Designing a minibinder for yeast CNL1

The target is CNL1, a subunit of biogenesis of lysosome-related organelles complex 1 from the yeast family Saccharomycetaceae. Its binding site is a long helical surface where hydrophobic side chains lie among polar and charged ones.

Target sequence: MQDNSSHSRESASAGDDPLGIDKLTVDYDYLLYKMRDYVQSIQLDTTELCKKQNEVMVNGIIENTIDKNIAKFKELLEKCDTLENHYEMLNQLAIITDTFKERIAEAVNNYNSLKKGASKSK

The starting binder has 79 residues and meets the site with two helices: SKLMKKIIKLNKEYNELYLEMLSKLNKAFDDYDEDEDGDPMELLDKIAKILKKGRKEIREVLKELKKVAKKAIKEKEDS

In silico complex, binder last:
């Protein structure tokens, strides 16, 4: 899949992204977006966990039928699994941060090298 | 029951750890959004540290909560 038409609209630029800064900016925004998205999912799932626990308590105290409690415990277990998965995704994103720091440092170093070259030539 | 009391205690512990982590995350994001000169790498590093610590503490509580829920299911099925 190629797009030759984009060539004419970019002011005949010297390059799309010679330092990789645009890609780094997009990747940074996406990383923060996913972190915020999973935090919001955890907030919703935490509310549901509290609701399921309360249902288990109410059923255990008020209701005489035992079989309904099994289903409520299973729902509680399912919410625990969902929360655990979201926390694991957040941890994976946090681990990627160390790699992302290296990418930023390299881009800054490359930028400084280009800046020194320009100054020296003047 | 004994298992019910344990579930309540573990859920309370989960909520305490969750609220602590959430408070730190919200403060970090709010401070960055309010600071026009904020360093995006400082934000990313701070968020990552908060998440690593919070997840480490919360994971053990969730695993224990799952164990107790599974035990409660088995006791109901056996009765």

All structures and outcomes here are predictions from a structural model, plausible but not checked by experiment. Each design edits the best binder so far, called the parent, and is compared with it.

What happens when the binder's last residue is edited, Ser79 to Val? The design is predicted to bind worse. Ser79 sits in a loop with no lasting hold on the target, and the edited binder cannot be placed reliably, so contacts do not explain the loss. Serine stays.

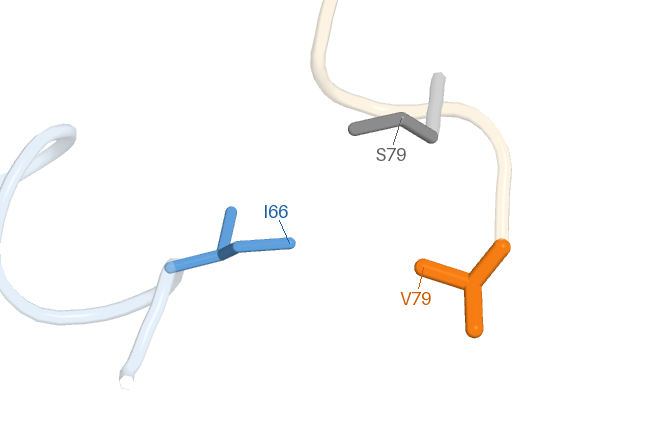
Ser79 to Val near target Ile66, overlaid on the parent's pose, with the old side chain gray, the new one orange and the target blue. Here and below, any dashes link polar atoms that lie close in one sampled model; the discussion ignores those that don't recur across predictions.

How does Leu44 to Val, in the binder's second helix, fare? Predicted affinity is lower, and the edit is dropped. Leu44 nestles against target Tyr28, Leu31, Thr97 and Phe100. The new binding geometry is uncertain, but valine is shorter and less suited to a helix, so it may fill this hydrophobic patch poorly.

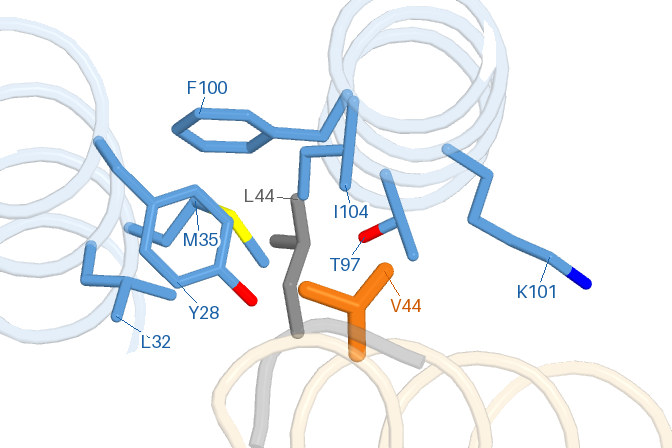
Leu44 to Val among target residues including Tyr28, Leu32, Thr97 and Phe100.

What about Ile7 to Phe with Phe29 to Tyr, both in the first helix? The pair is predicted to be damaging. In the parent, Ile7 touches target Phe73, while Phe29 rests on target Leu32 and Arg36. Extra bulk or a new hydroxyl could disturb these contacts, but no dependable pose emerges and neither edit is isolated. Both are discarded.

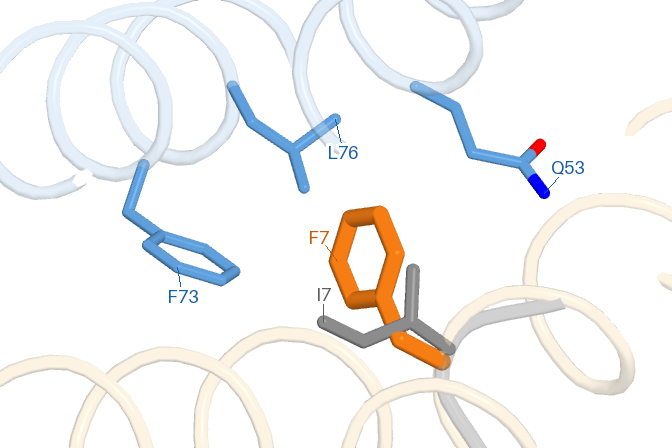
Ile7 to Phe, overlaid on the parent's pose, with target Gln53, Phe73 and Leu76.

What do Ala48 to Phe and Lys52 to Tyr do in the second helix? Together they lower predicted affinity, so the parent stands. Ala48 lies against target Ala94 and Thr97, and Lys52 touches target Ala94 and forms a salt bridge with target Asp98. Where the rings would sit is unclear, though tyrosine cannot keep that salt bridge and the added bulk may crowd the surface.

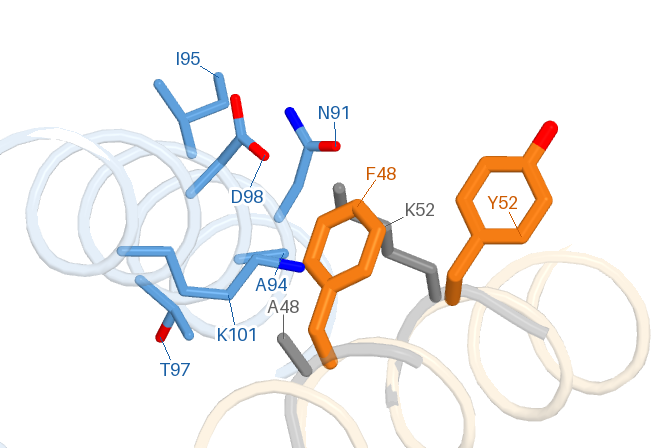
Ala48 to Phe and Lys52 to Tyr near target Ala94, Thr97 and Asp98.

Does branching matter, as in Leu44 to Ile with Leu65 to Ile? This design is predicted to bind worse and is set aside. Both leucines are in the second helix, Leu44 at the patch around target Tyr28 and Leu65 against target Leu49 and Cys80. Isoleucine has the same size but branches nearer the backbone, which may spoil either fit, although the model offers no firm arrangement to inspect.

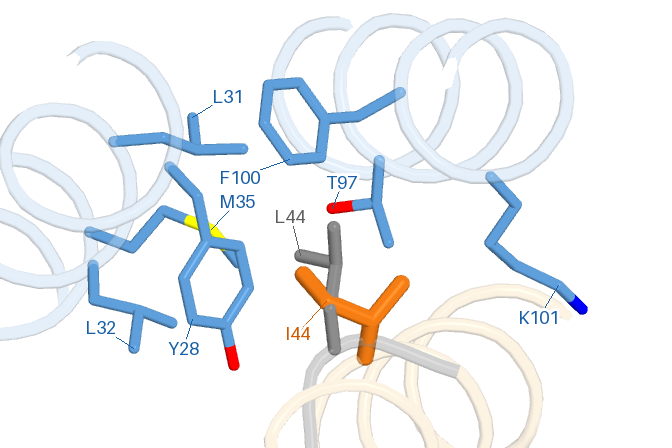
Leu44 to Ile with target Tyr28, Leu31, Thr97 and Phe100.

How does the second helix respond to Leu44 to Phe with Ile58 to Phe? Predicted affinity is lower, and neither edit is kept. The parent's Ile58 leans on target Tyr87, and the contacts of both new rings are unresolved. With valine, isoleucine and phenylalanine all appearing in poorer designs, binder position 44 seems to prefer leucine's shape, though only valine is tested alone.

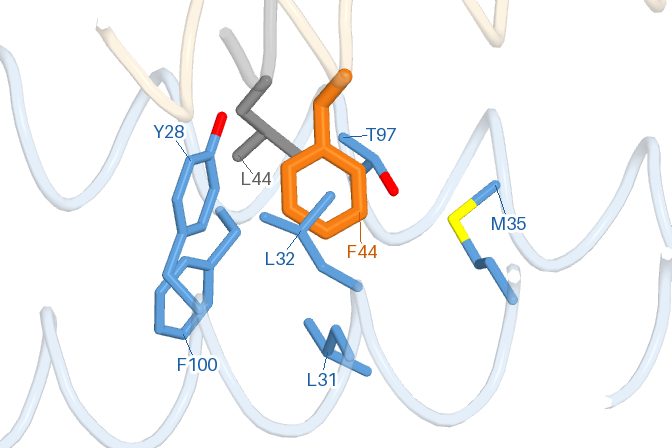
Leu44 to Phe beside target Tyr28, Leu32, Met35 and Phe100.

What follows from Met4 to Arg with Phe29 to Tyr? The design is predicted to bind far worse, leaving the parent in place. Met4, early in the first helix, touches target Val56, Met57 and Phe73, hydrophobic neighbours that may suit arginine poorly. The loss exceeds that of the earlier design carrying Tyr29, which hints at a cost from Arg4, but there is no trustworthy pose to confirm it.

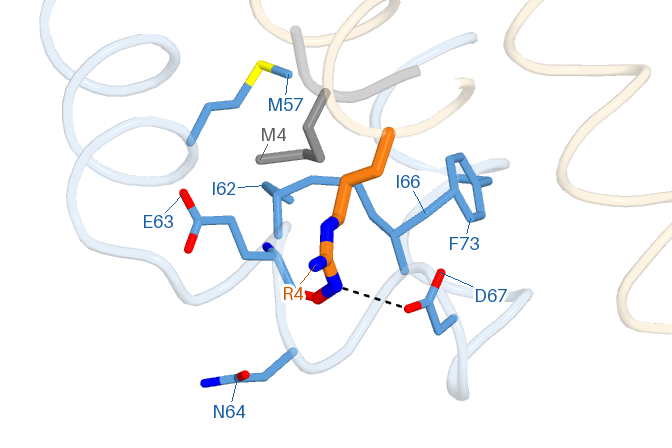
Met4 to Arg with target residues including Met57, Ile62 and Phe73.

What is the effect of Leu51 to Arg and Arg55 to Lys, midway along the second helix? They are predicted to be tolerated, with little change, and the parent is retained. Leu51 contacts target Met35 and Leu90, whereas Arg51 hydrogen-bonds to target Tyr87 and Asn91 and touches target Ala94. Lys55 keeps the old arginine's contact with target Tyr87 but not Asn91. The binder also shifts, and its Asn11 trades a hydrogen bond to target Gln53 for one to Lys79. New polar contacts may roughly offset lost packing.

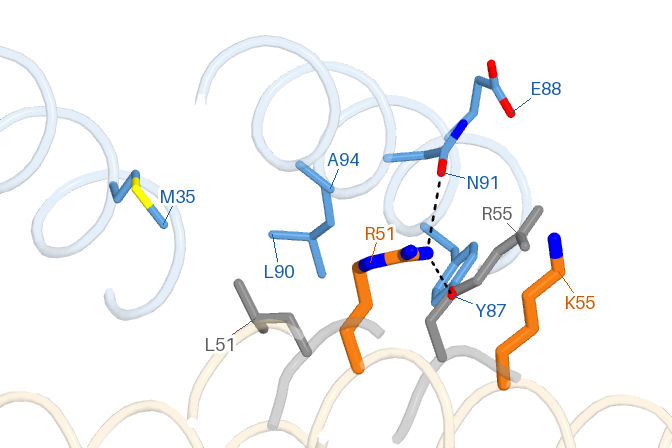
Leu51 to Arg and Arg55 to Lys with target Met35, Tyr87, Leu90 and Asn91.

How do Tyr14 to Glu in the first helix and Lys76 to Leu in the second fare? This design is predicted to bind far better and becomes the parent. Tyr14 hydrogen-bonds to target Thr46 and Tyr87 and touches target Leu49 and Leu83. Glu14 keeps only the Leu83 contact but adds a salt bridge to target Lys79, which also gains hydrogen bonds from binder Asn11 and Asn15.

At the other position, Lys76 touches only target Ile70, while Leu76 covers target Asn69, Ile70 and Phe73. Both the polar network and the broader hydrophobic contact plausibly help, but their shares cannot be separated.

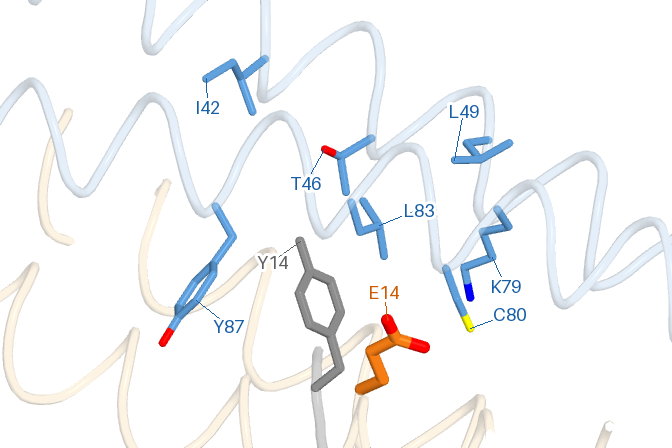
Tyr14 to Glu with target Thr46, Lys79, Leu83 and Tyr87.

What comes of Phe29 to Ala with Pro40 to Glu? Predicted affinity is far lower, and both are dropped. In this parent, Phe29 lies across target Met35, Arg36 and Val39, whereas alanine makes no consistent contact. Pro40, early in the second helix, rests on target Tyr28 and hydrogen-bonds to it through the backbone, but glutamate only grazes it. The binder's polar links to target Lys79 vanish too, suggesting that lost packing here unsettles distant contacts.

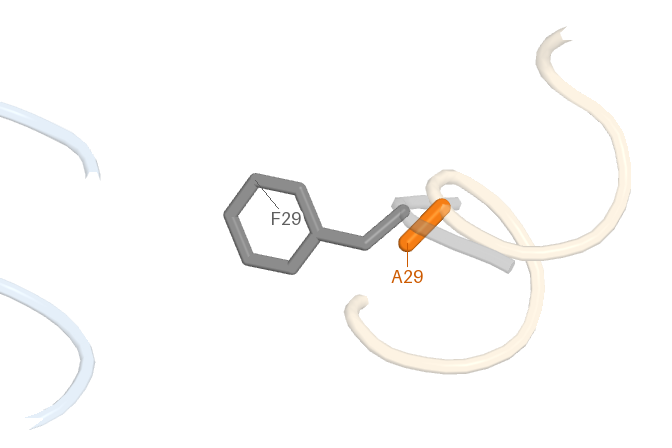
Phe29 to Ala, with the parent overlaid on the new pose and no target residue near enough to draw.

What does Ala72 to Leu do, late in the second helix? It is predicted to be damaging, so alanine stays. Either side chain touches target Phe73. Elsewhere, binder Glu77 gains contact with target Ile70, and target Val39 exchanges binder Phe29 for Leu22. These small changes do not clearly explain the loss, though the space may simply suit a small residue.

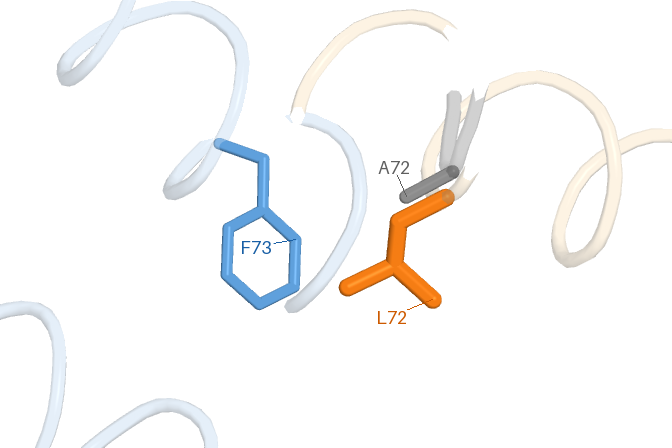
Ala72 to Leu beside target Phe73.

What happens with Met4 to Glu and Ala48 to Ile? Predicted affinity is higher, and both edits pass into the new parent. Met4 by now touches only target Phe73, and Glu4 keeps that contact while adding a salt bridge to target Lys72. Ala48 has no stable partner at this stage, whereas Ile48 reaches target Thr97 and Asp98. Charge and size may distinguish these edits from the earlier Arg4 and Phe48, but the parent and accompanying edits differ, and neither can be credited alone.

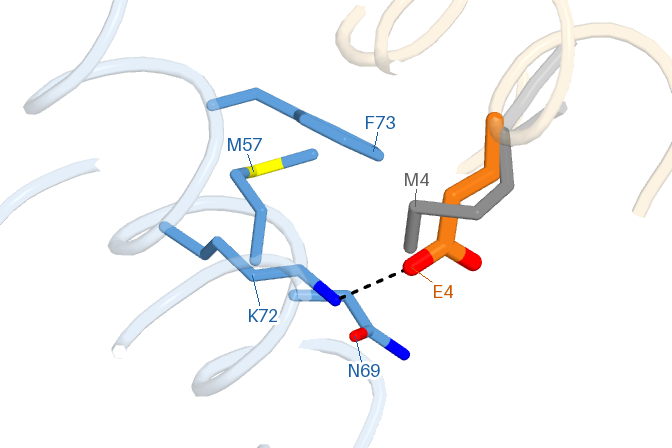
Met4 to Glu with target Met57, Asn69, Lys72 and Phe73.

How does Phe29 to Arg with Leu43 to Ala turn out? The design is predicted to bind far worse and is discarded. Phe29 covers target Met35, Arg36 and Val39, and Leu43 in the second helix meets target Leu32. The model cannot settle on a bound position. Lost hydrophobic packing is a likely cause, perhaps with repulsion between the new arginine and target Arg36.

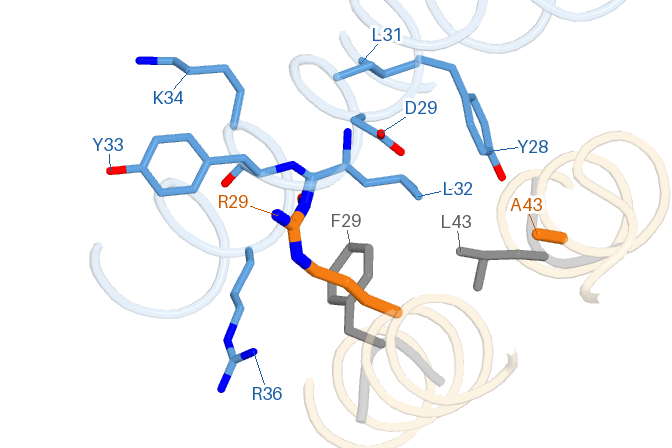
Phe29 to Arg and Leu43 to Ala near target Tyr28, Leu32 and Arg36.

Does Glu77 to Asp, near the binder's end, make a difference? Predicted affinity is about the same, and the parent is kept. Glu77 only brushes target Ile70 and Lys74, and Asp77 brushes Ile70 alone. Shortening a peripheral side chain while keeping its charge probably disturbs little.

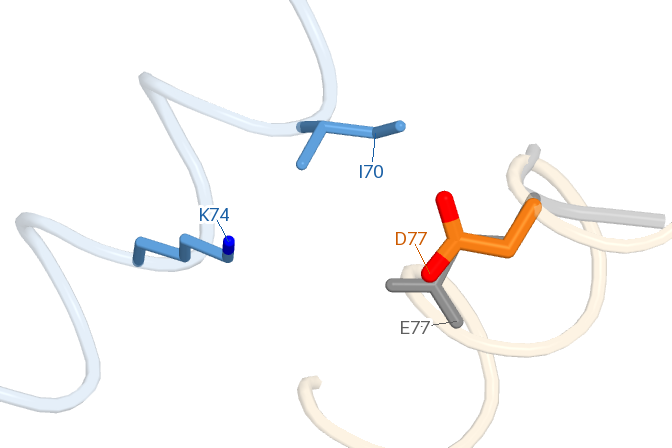
Glu77 to Asp with target Ile70 and Lys74.

What about Met41 to Ile, early in the second helix? The edit is predicted to be tolerated, but brings no clear gain and is not carried forward. Met41 touches target Lys101 and Ile104, and isoleucine keeps only the latter. Binder Asp45 picks up packing against target Lys101, possibly compensating, while binder Tyr32 loses touch with target Tyr28.

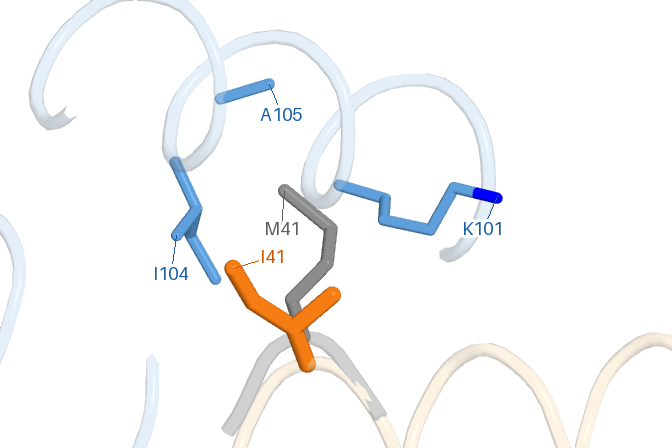
Met41 to Ile with target Lys101, Ile104 and Ala105.

What does Leu62 to Thr do in the second helix? It is predicted to be advantageous, and the design becomes the parent. Leu62 contacts target Cys80 and Glu84, while threonine touches only Glu84. Elsewhere, binder Ile8, Asn11 and Met21 gain contacts with target Val58, Leu76 and Tyr87, respectively. Binder Glu14 loses its packing against target Leu83, and binder Tyr18 loses a hydrogen bond to that residue's backbone and contact with target Thr46. The smaller side chain may let the helices settle differently, since the local contacts do not explain the gain.

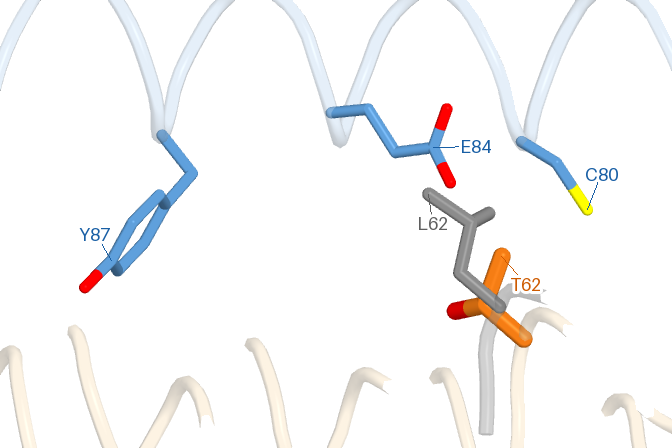
Leu62 to Thr with target Cys80, Glu84 and Tyr87.

This last design is the best overall, carrying Met4 to Glu, Tyr14 to Glu, Ala48 to Ile, Leu62 to Thr and Lys76 to Leu. It is predicted to bind far better than the starting binder, and its interface is modelled with confidence.

Final sequence: SKLEKKIIKLNKEENELYLEMLSKLNKAFDDYDEDEDGDPMELLDKIIKILKKGRKEIREVTKELKKVAKKAIKELEDS

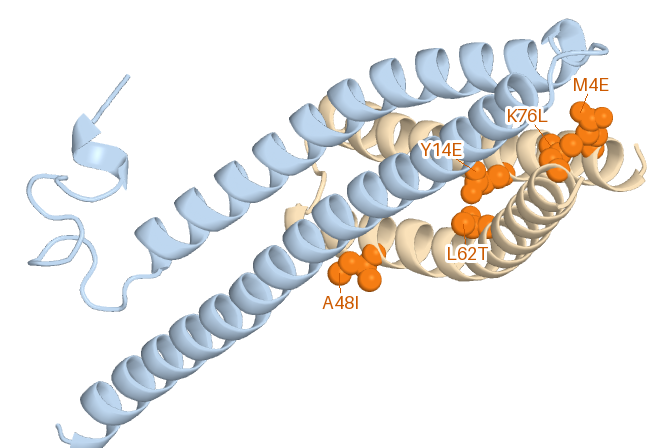
The final complex, with the target pale blue, the binder pale orange and side chains that differ from the start as orange spheres.

What, then, does this target want from a binder? The predictions favor hydrophobic contact at both ends of the site. At one end, binder Phe29 meets target Met35 and Arg36, while binder Pro40, Leu43 and Leu44 cover target Tyr28 and Leu32, with binder Ile48 nearby against target Asp98. At the other, binder Ile7, Ala72, Ile73 and Leu76 gather around target Phe73.

Between them, the predictions favor polar partners for target Lys79, supplied by binder Asn11, Glu14 and Asn15, and the smaller threonine at binder position 62. Binder Asp33, Asp45 and Lys66 add salt bridges, although none is edited here. Binder Glu4 is less certain, as its salt bridge does not appear in the final interface.

The predictions argue against reshaping binder Leu44, enlarging Ala72 or putting valine at the final position. Replacing binder Phe29, stripping the packing at 40 or 43, placing arginine at 4 and adding rings at 7, 48, 52 or 58 also look best avoided, though that evidence comes only from paired edits.